Mutational analysis of an antibody Fv against an IPExxxVDY family protein

The binder covers a partly helical surface on an IPExxxVDY family protein from a Flavobacteriales bacterium, where aromatic and acidic side chains are bordered by loops. All structures and binding outcomes here are computed predictions, and none comes from an experiment.

Target sequence: MYTLPLKKYKSLQLEADIELDIITIHAQIPPHFMAWCLDDTFSSIFVRQPELFSVSLPKDTESNHVEYYWNDVELSGQMWLIENKGDKGFLYAPKPRPDFWILMKNMEERVELENWIKKIQSISTVQTAYIFPKSKHGKLFWLKALSHL

Starting Fv: VH: DVQLQESGPSLVKPSQTLSLTCSVTGDTIASRPWSWIRKFPGNRLEYMGYVISEESLYYNPSLKSRISITRDTSKNQYYLDLNSVTTEDTATYYCANLLRGYWGQGTLVTVSA VL: DIVLTQSPATLSVTPGNSVSLSCRASQSVNKLLHWYQQKSHESPRLLIKYASTLESGIPSRFRGRGRGTRFRLSINSVETEDFGMYFCQQLYSENYTFGGGTKLEIK

Numbering is sequential along each chain and follows no antibody convention. Binder residues are marked VH or VL, and unmarked residues belong to the target. Each design is built on and compared with the best so far, called the incumbent, and its mutation is carried forward only where stated.

1. VL L91E puts a carboxylate in place of a CDR-L3 leucine that rests against target Phe33. Relative to the incumbent, predicted binding deteriorates sharply. No reliable pose emerges, so the new contacts are unknown, but burying a charge beside an aromatic ring is probably costly.

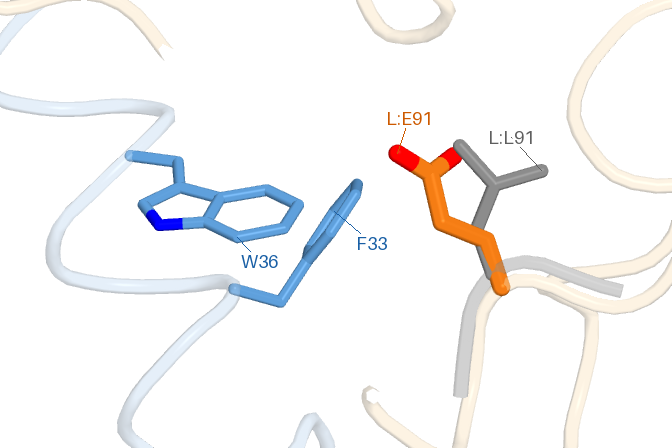
VL L91E with target Phe33 and Trp36, showing the old side chain in gray, the new in orange and target residues in blue. Only one of the repeated predictions is pictured each time, with dashes for its possible hydrogen bonds; the text goes by what most predictions agree on, which may be fewer bonds.

2. VH R100K alters the CDR-H3 arginine that forms a salt bridge with target Asp40. In the model, this mutation seems unfavorable to binding. Lysine keeps the bridge, which suggests that the reach or broader hydrogen bonding of arginine matters alongside its charge.

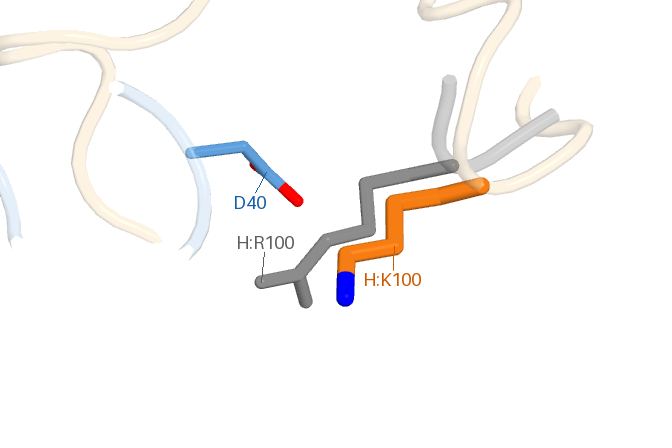
VH R100K beside target Asp40.

3. VH I52W enlarges a CDR-H2 isoleucine that only grazes target Trp36 and Asp39. With tryptophan in place, the binder is predicted to underperform the incumbent by a wide margin. The complex cannot be modelled with confidence, perhaps because there is no room for an indole ring.

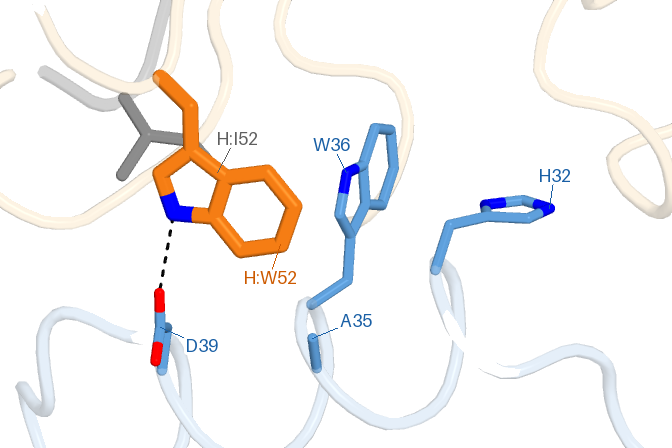
VH I52W with target His32, Ala35, Trp36 and Asp39.

4. VL E94V replaces a CDR-L3 glutamate lying against target His32. Computed binding falls below that of the incumbent. Valine still meets His32, so the contacts do not explain the loss, although histidine may prefer a polar, acidic neighbor.

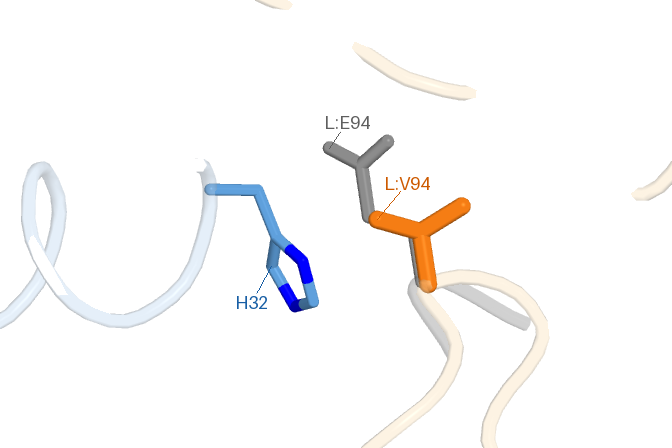
VL E94V beside target His32.

5. VH L99I moves the branch point of a CDR-H3 side chain nestled among target Phe33, Trp36 and Asp40. The mutation appears detrimental to predicted binding. Isoleucine retains Trp36 and Asp40 but loses Phe33, plausibly because branching nearer the backbone limits its reach toward that ring.

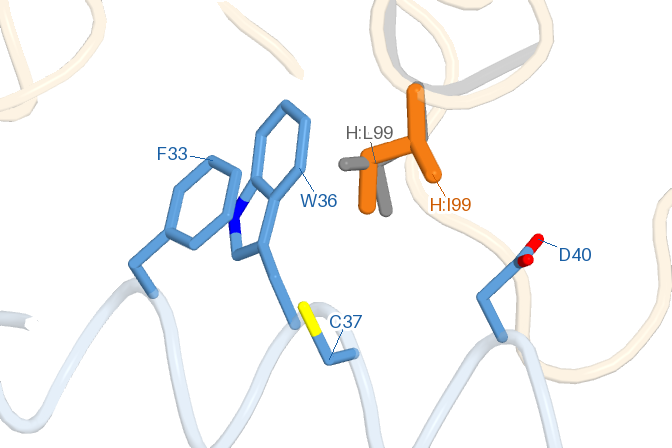
VH L99I among target Phe33, Trp36, Cys37 and Asp40.

6. VH L99M exchanges the same leucine, in contact with Phe33, Trp36 and Asp40, for an unbranched residue. With methionine in place, the binder is expected roughly to match the incumbent. Methionine trades Asp40 for Cys37 and holds both aromatic rings, so its flexibility apparently lets it fill much the same space.

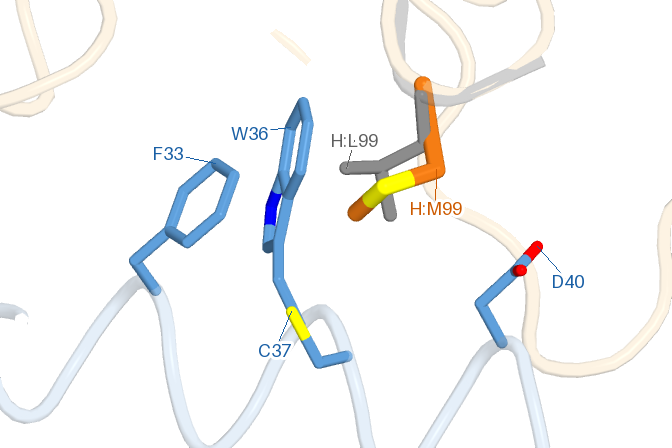
VH L99M among target Phe33, Trp36, Cys37 and Asp40.

7. VL Y92W substitutes tryptophan for the CDR-L3 tyrosine that lies on target Pro30. Relative to the incumbent, predicted binding improves, and the mutation is carried forward. Tryptophan covers Ile29 as well as Pro30, while VL Asn30 loses its hydrogen bond to the backbone of target Gln28. The broader nonpolar contact probably outweighs that loss.

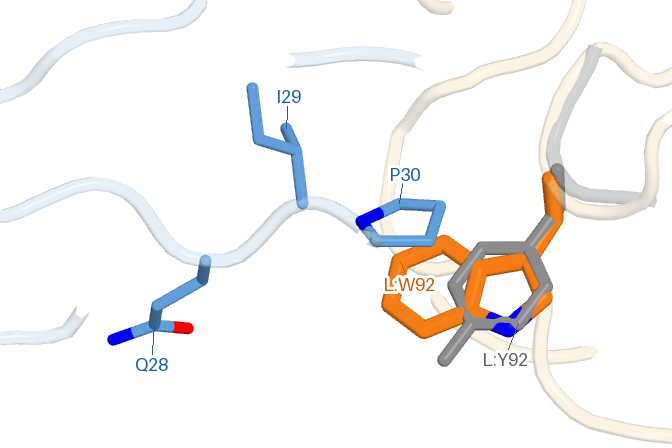
VL Y92W with target Gln28, Ile29 and Pro30.

8. VL E94W places a large aromatic residue where the CDR-L3 glutamate meets target His32. In the incumbent, this seems to weaken modelled binding. Tryptophan hardly reaches His32. Since valine also fares poorly, loss of the glutamate's charge or polarity is a likelier common cause than size.

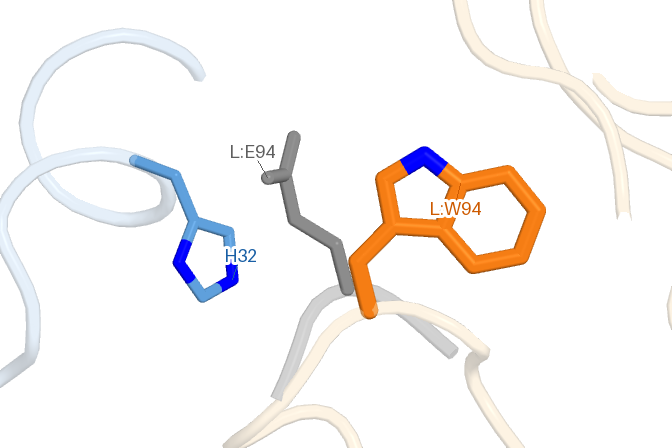
VL E94W beside target His32.

9. VH R32K changes a CDR-H1 arginine that leans on target Asp40 and forms a salt bridge with it. With lysine there, the binder is predicted to perform about as well as the incumbent. Lysine only brushes Asp40, so this bridge may be dispensable, perhaps because VH Arg100 engages the same carboxylate.

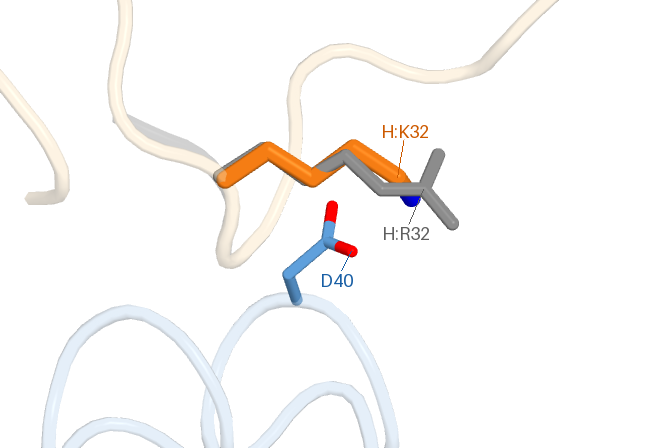
VH R32K beside target Asp40.

10. VH L99F introduces a ring at the CDR-H3 leucine that touches target Phe33, Trp36 and Asp40. Against the incumbent, computed binding declines. Phenylalanine keeps Phe33 and Trp36 but not Asp40, and VH Tyr50, VH Leu98 and VL Tyr96 all lose their packing against Trp36. The rigid ring probably disturbs a site that flexible methionine can fit.

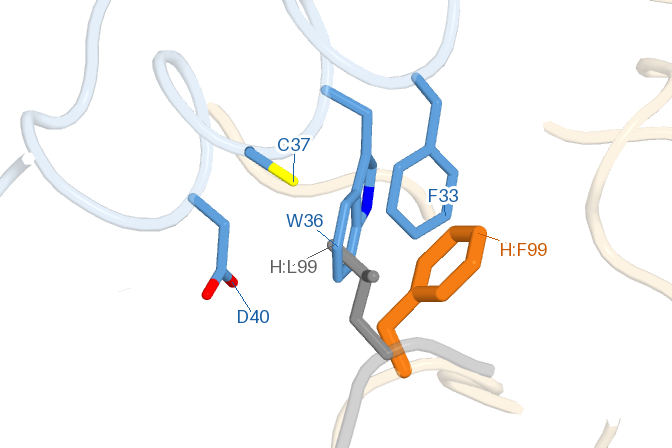
VH L99F among target Phe33, Trp36, Cys37 and Asp40.

11. VL Y50R replaces the CDR-L2 tyrosine spanning target Phe33, Ser124 and Thr125. The prediction suggests that this is unfavorable to binding. Arginine forms a hydrogen bond with Ser124 and stays against Thr125 but leaves Phe33, while VH Leu98 parts from target Trp36. The new polar bond is apparently a poor substitute for aromatic packing.

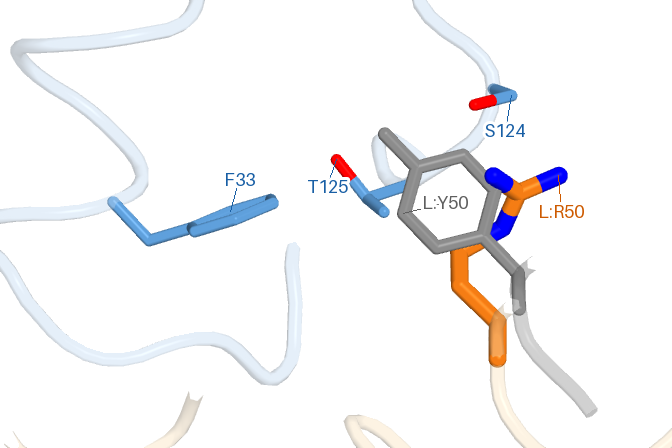
VL Y50R with target Phe33, Ser124 and Thr125.

12. VH S31D adds charge at a CDR-H1 serine that touches target Ser43 and hydrogen-bonds to its backbone. With aspartate in place, the binder is expected to underperform the incumbent. Aspartate contacts Ser43 and Ile45 without that bond, and the salt bridge from VH Arg32 to Asp40 disappears. Design 9 tolerates losing this bridge, so the missing hydrogen bond or repulsion from the acidic target helix is the likelier cause.

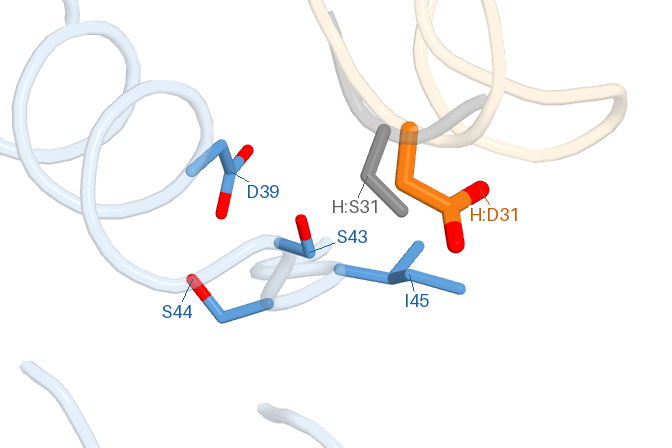
VH S31D with target Asp39, Ser43, Ser44 and Ile45.

13. VL Y96P removes a CDR-L3 tyrosine that hydrogen-bonds to target His32 and sits against both His32 and Trp36. Predicted binding improves on the incumbent, and the mutation is kept alongside VL Y92W. Proline makes no persistent target contact and VH Leu98 loses Trp36, but the backbone of VL Ser93 gains a hydrogen bond to His32. The benefit may be indirect, with proline favoring a loop shape that presents its backbone to the histidine.

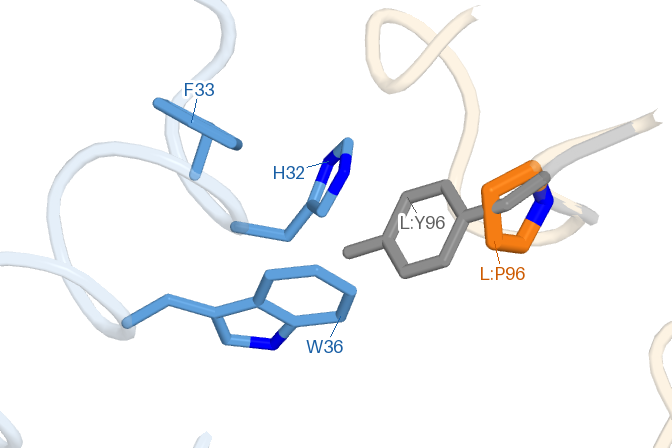
VL Y96P with target His32, Phe33 and Trp36.

14. VH E55A shortens a CDR-H2 glutamate that abuts target Val47. The mutation seems largely inconsequential for predicted binding. Alanine still touches Val47, suggesting that the carboxylate adds little. Elsewhere, VH Leu98 regains Trp36, and VL Trp92 gives up a contact with Gln28 while its backbone gains a hydrogen bond to His32.

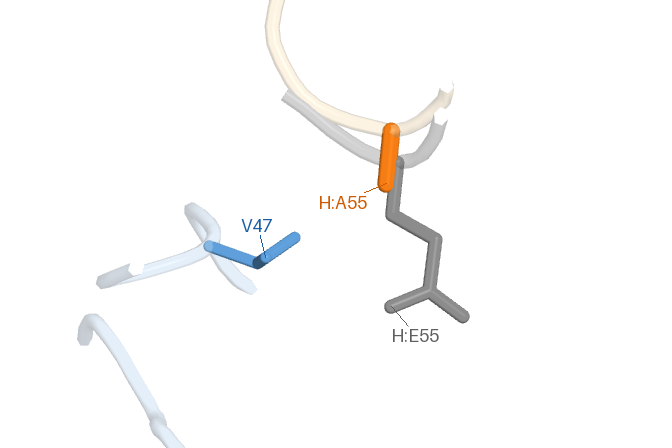
VH E55A beside target Val47.

15. VH A30R extends a CDR-H1 alanine that has no lasting contact with the target. With arginine in place, the binder roughly matches the incumbent in computed binding. Arginine forms a salt bridge with target Glu74, but VH Ser31 loses its bond to the Ser43 backbone, and VL Trp92 again trades Gln28 for a backbone hydrogen bond to His32. These gains and losses may cancel.

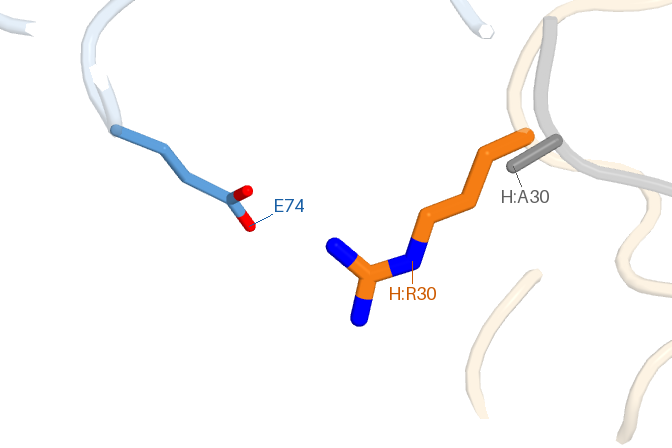
VH A30R beside target Glu74.

16. VL L91E again replaces the leucine against target Phe33, now in a CDR-L3 carrying Y92W/Y96P. Relative to the incumbent, predicted binding deteriorates. This time glutamate is modelled against Phe33, but VL Trp92 loses Gln28 and VL Ser93 loses its bond to His32. A charge seems ill suited to this nonpolar site in either version of the loop.

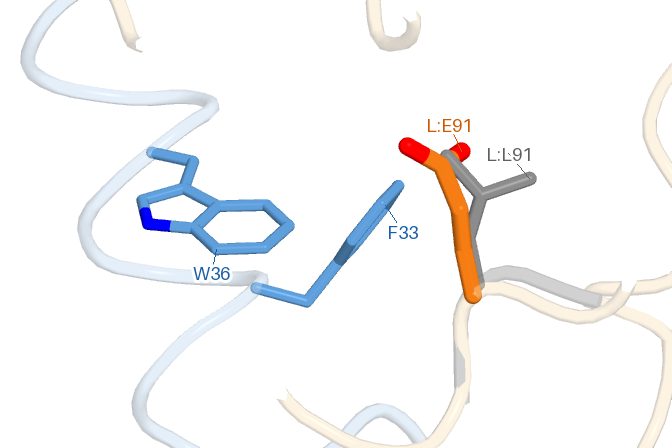
VL L91E with target Phe33 and Trp36.

The best design overall is design 13, which carries VL Y92W/Y96P. It is predicted to bind far better than the starting Fv, and its interface is modelled with confidence.

Final Fv: VH: DVQLQESGPSLVKPSQTLSLTCSVTGDTIASRPWSWIRKFPGNRLEYMGYVISEESLYYNPSLKSRISITRDTSKNQYYLDLNSVTTEDTATYYCANLLRGYWGQGTLVTVSA VL: DIVLTQSPATLSVTPGNSVSLSCRASQSVNKLLHWYQQKSHESPRLLIKYASTLESGIPSRFRGRGRGTRFRLSINSVETEDFGMYFCQQLWSENPTFGGGTKLEIK

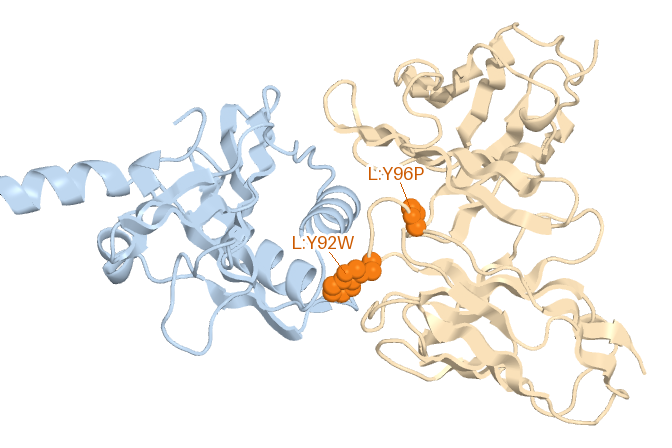
The whole final complex, with the target in pale blue, the binder in pale orange and the side chains that differ from the start as orange spheres.

The predictions favor a binder that surrounds target Phe33 and Trp36 with well-fitted, uncharged side chains. These include leucine at VL 91, tyrosine at VL 50, and leucine or methionine at VH 99. VL Leu32, VH Pro33 and VH Tyr50 complete this patch, although they are not varied. In CDR-L3, the preference is for tryptophan at VL 92 over the target loop from Gln28 to Pro30, glutamate at VL 94 beside His32, and proline at VL 96, probably for its effect on loop shape. At the polar edge, the predictions favor arginine at VH 100 for Asp40 and serine at VH 31 for the backbone of Ser43 and Ser44, whereas VH 30, 32 and 55 tolerate the substitutions tried.

The changes to avoid, on the same computed evidence, are acidic residues at VL 91 or VH 31, arginine at VL 50, lysine at VH 100, tryptophan at VH 52, nonpolar residues at VL 94, and a beta-branched or aromatic side chain at VH 99.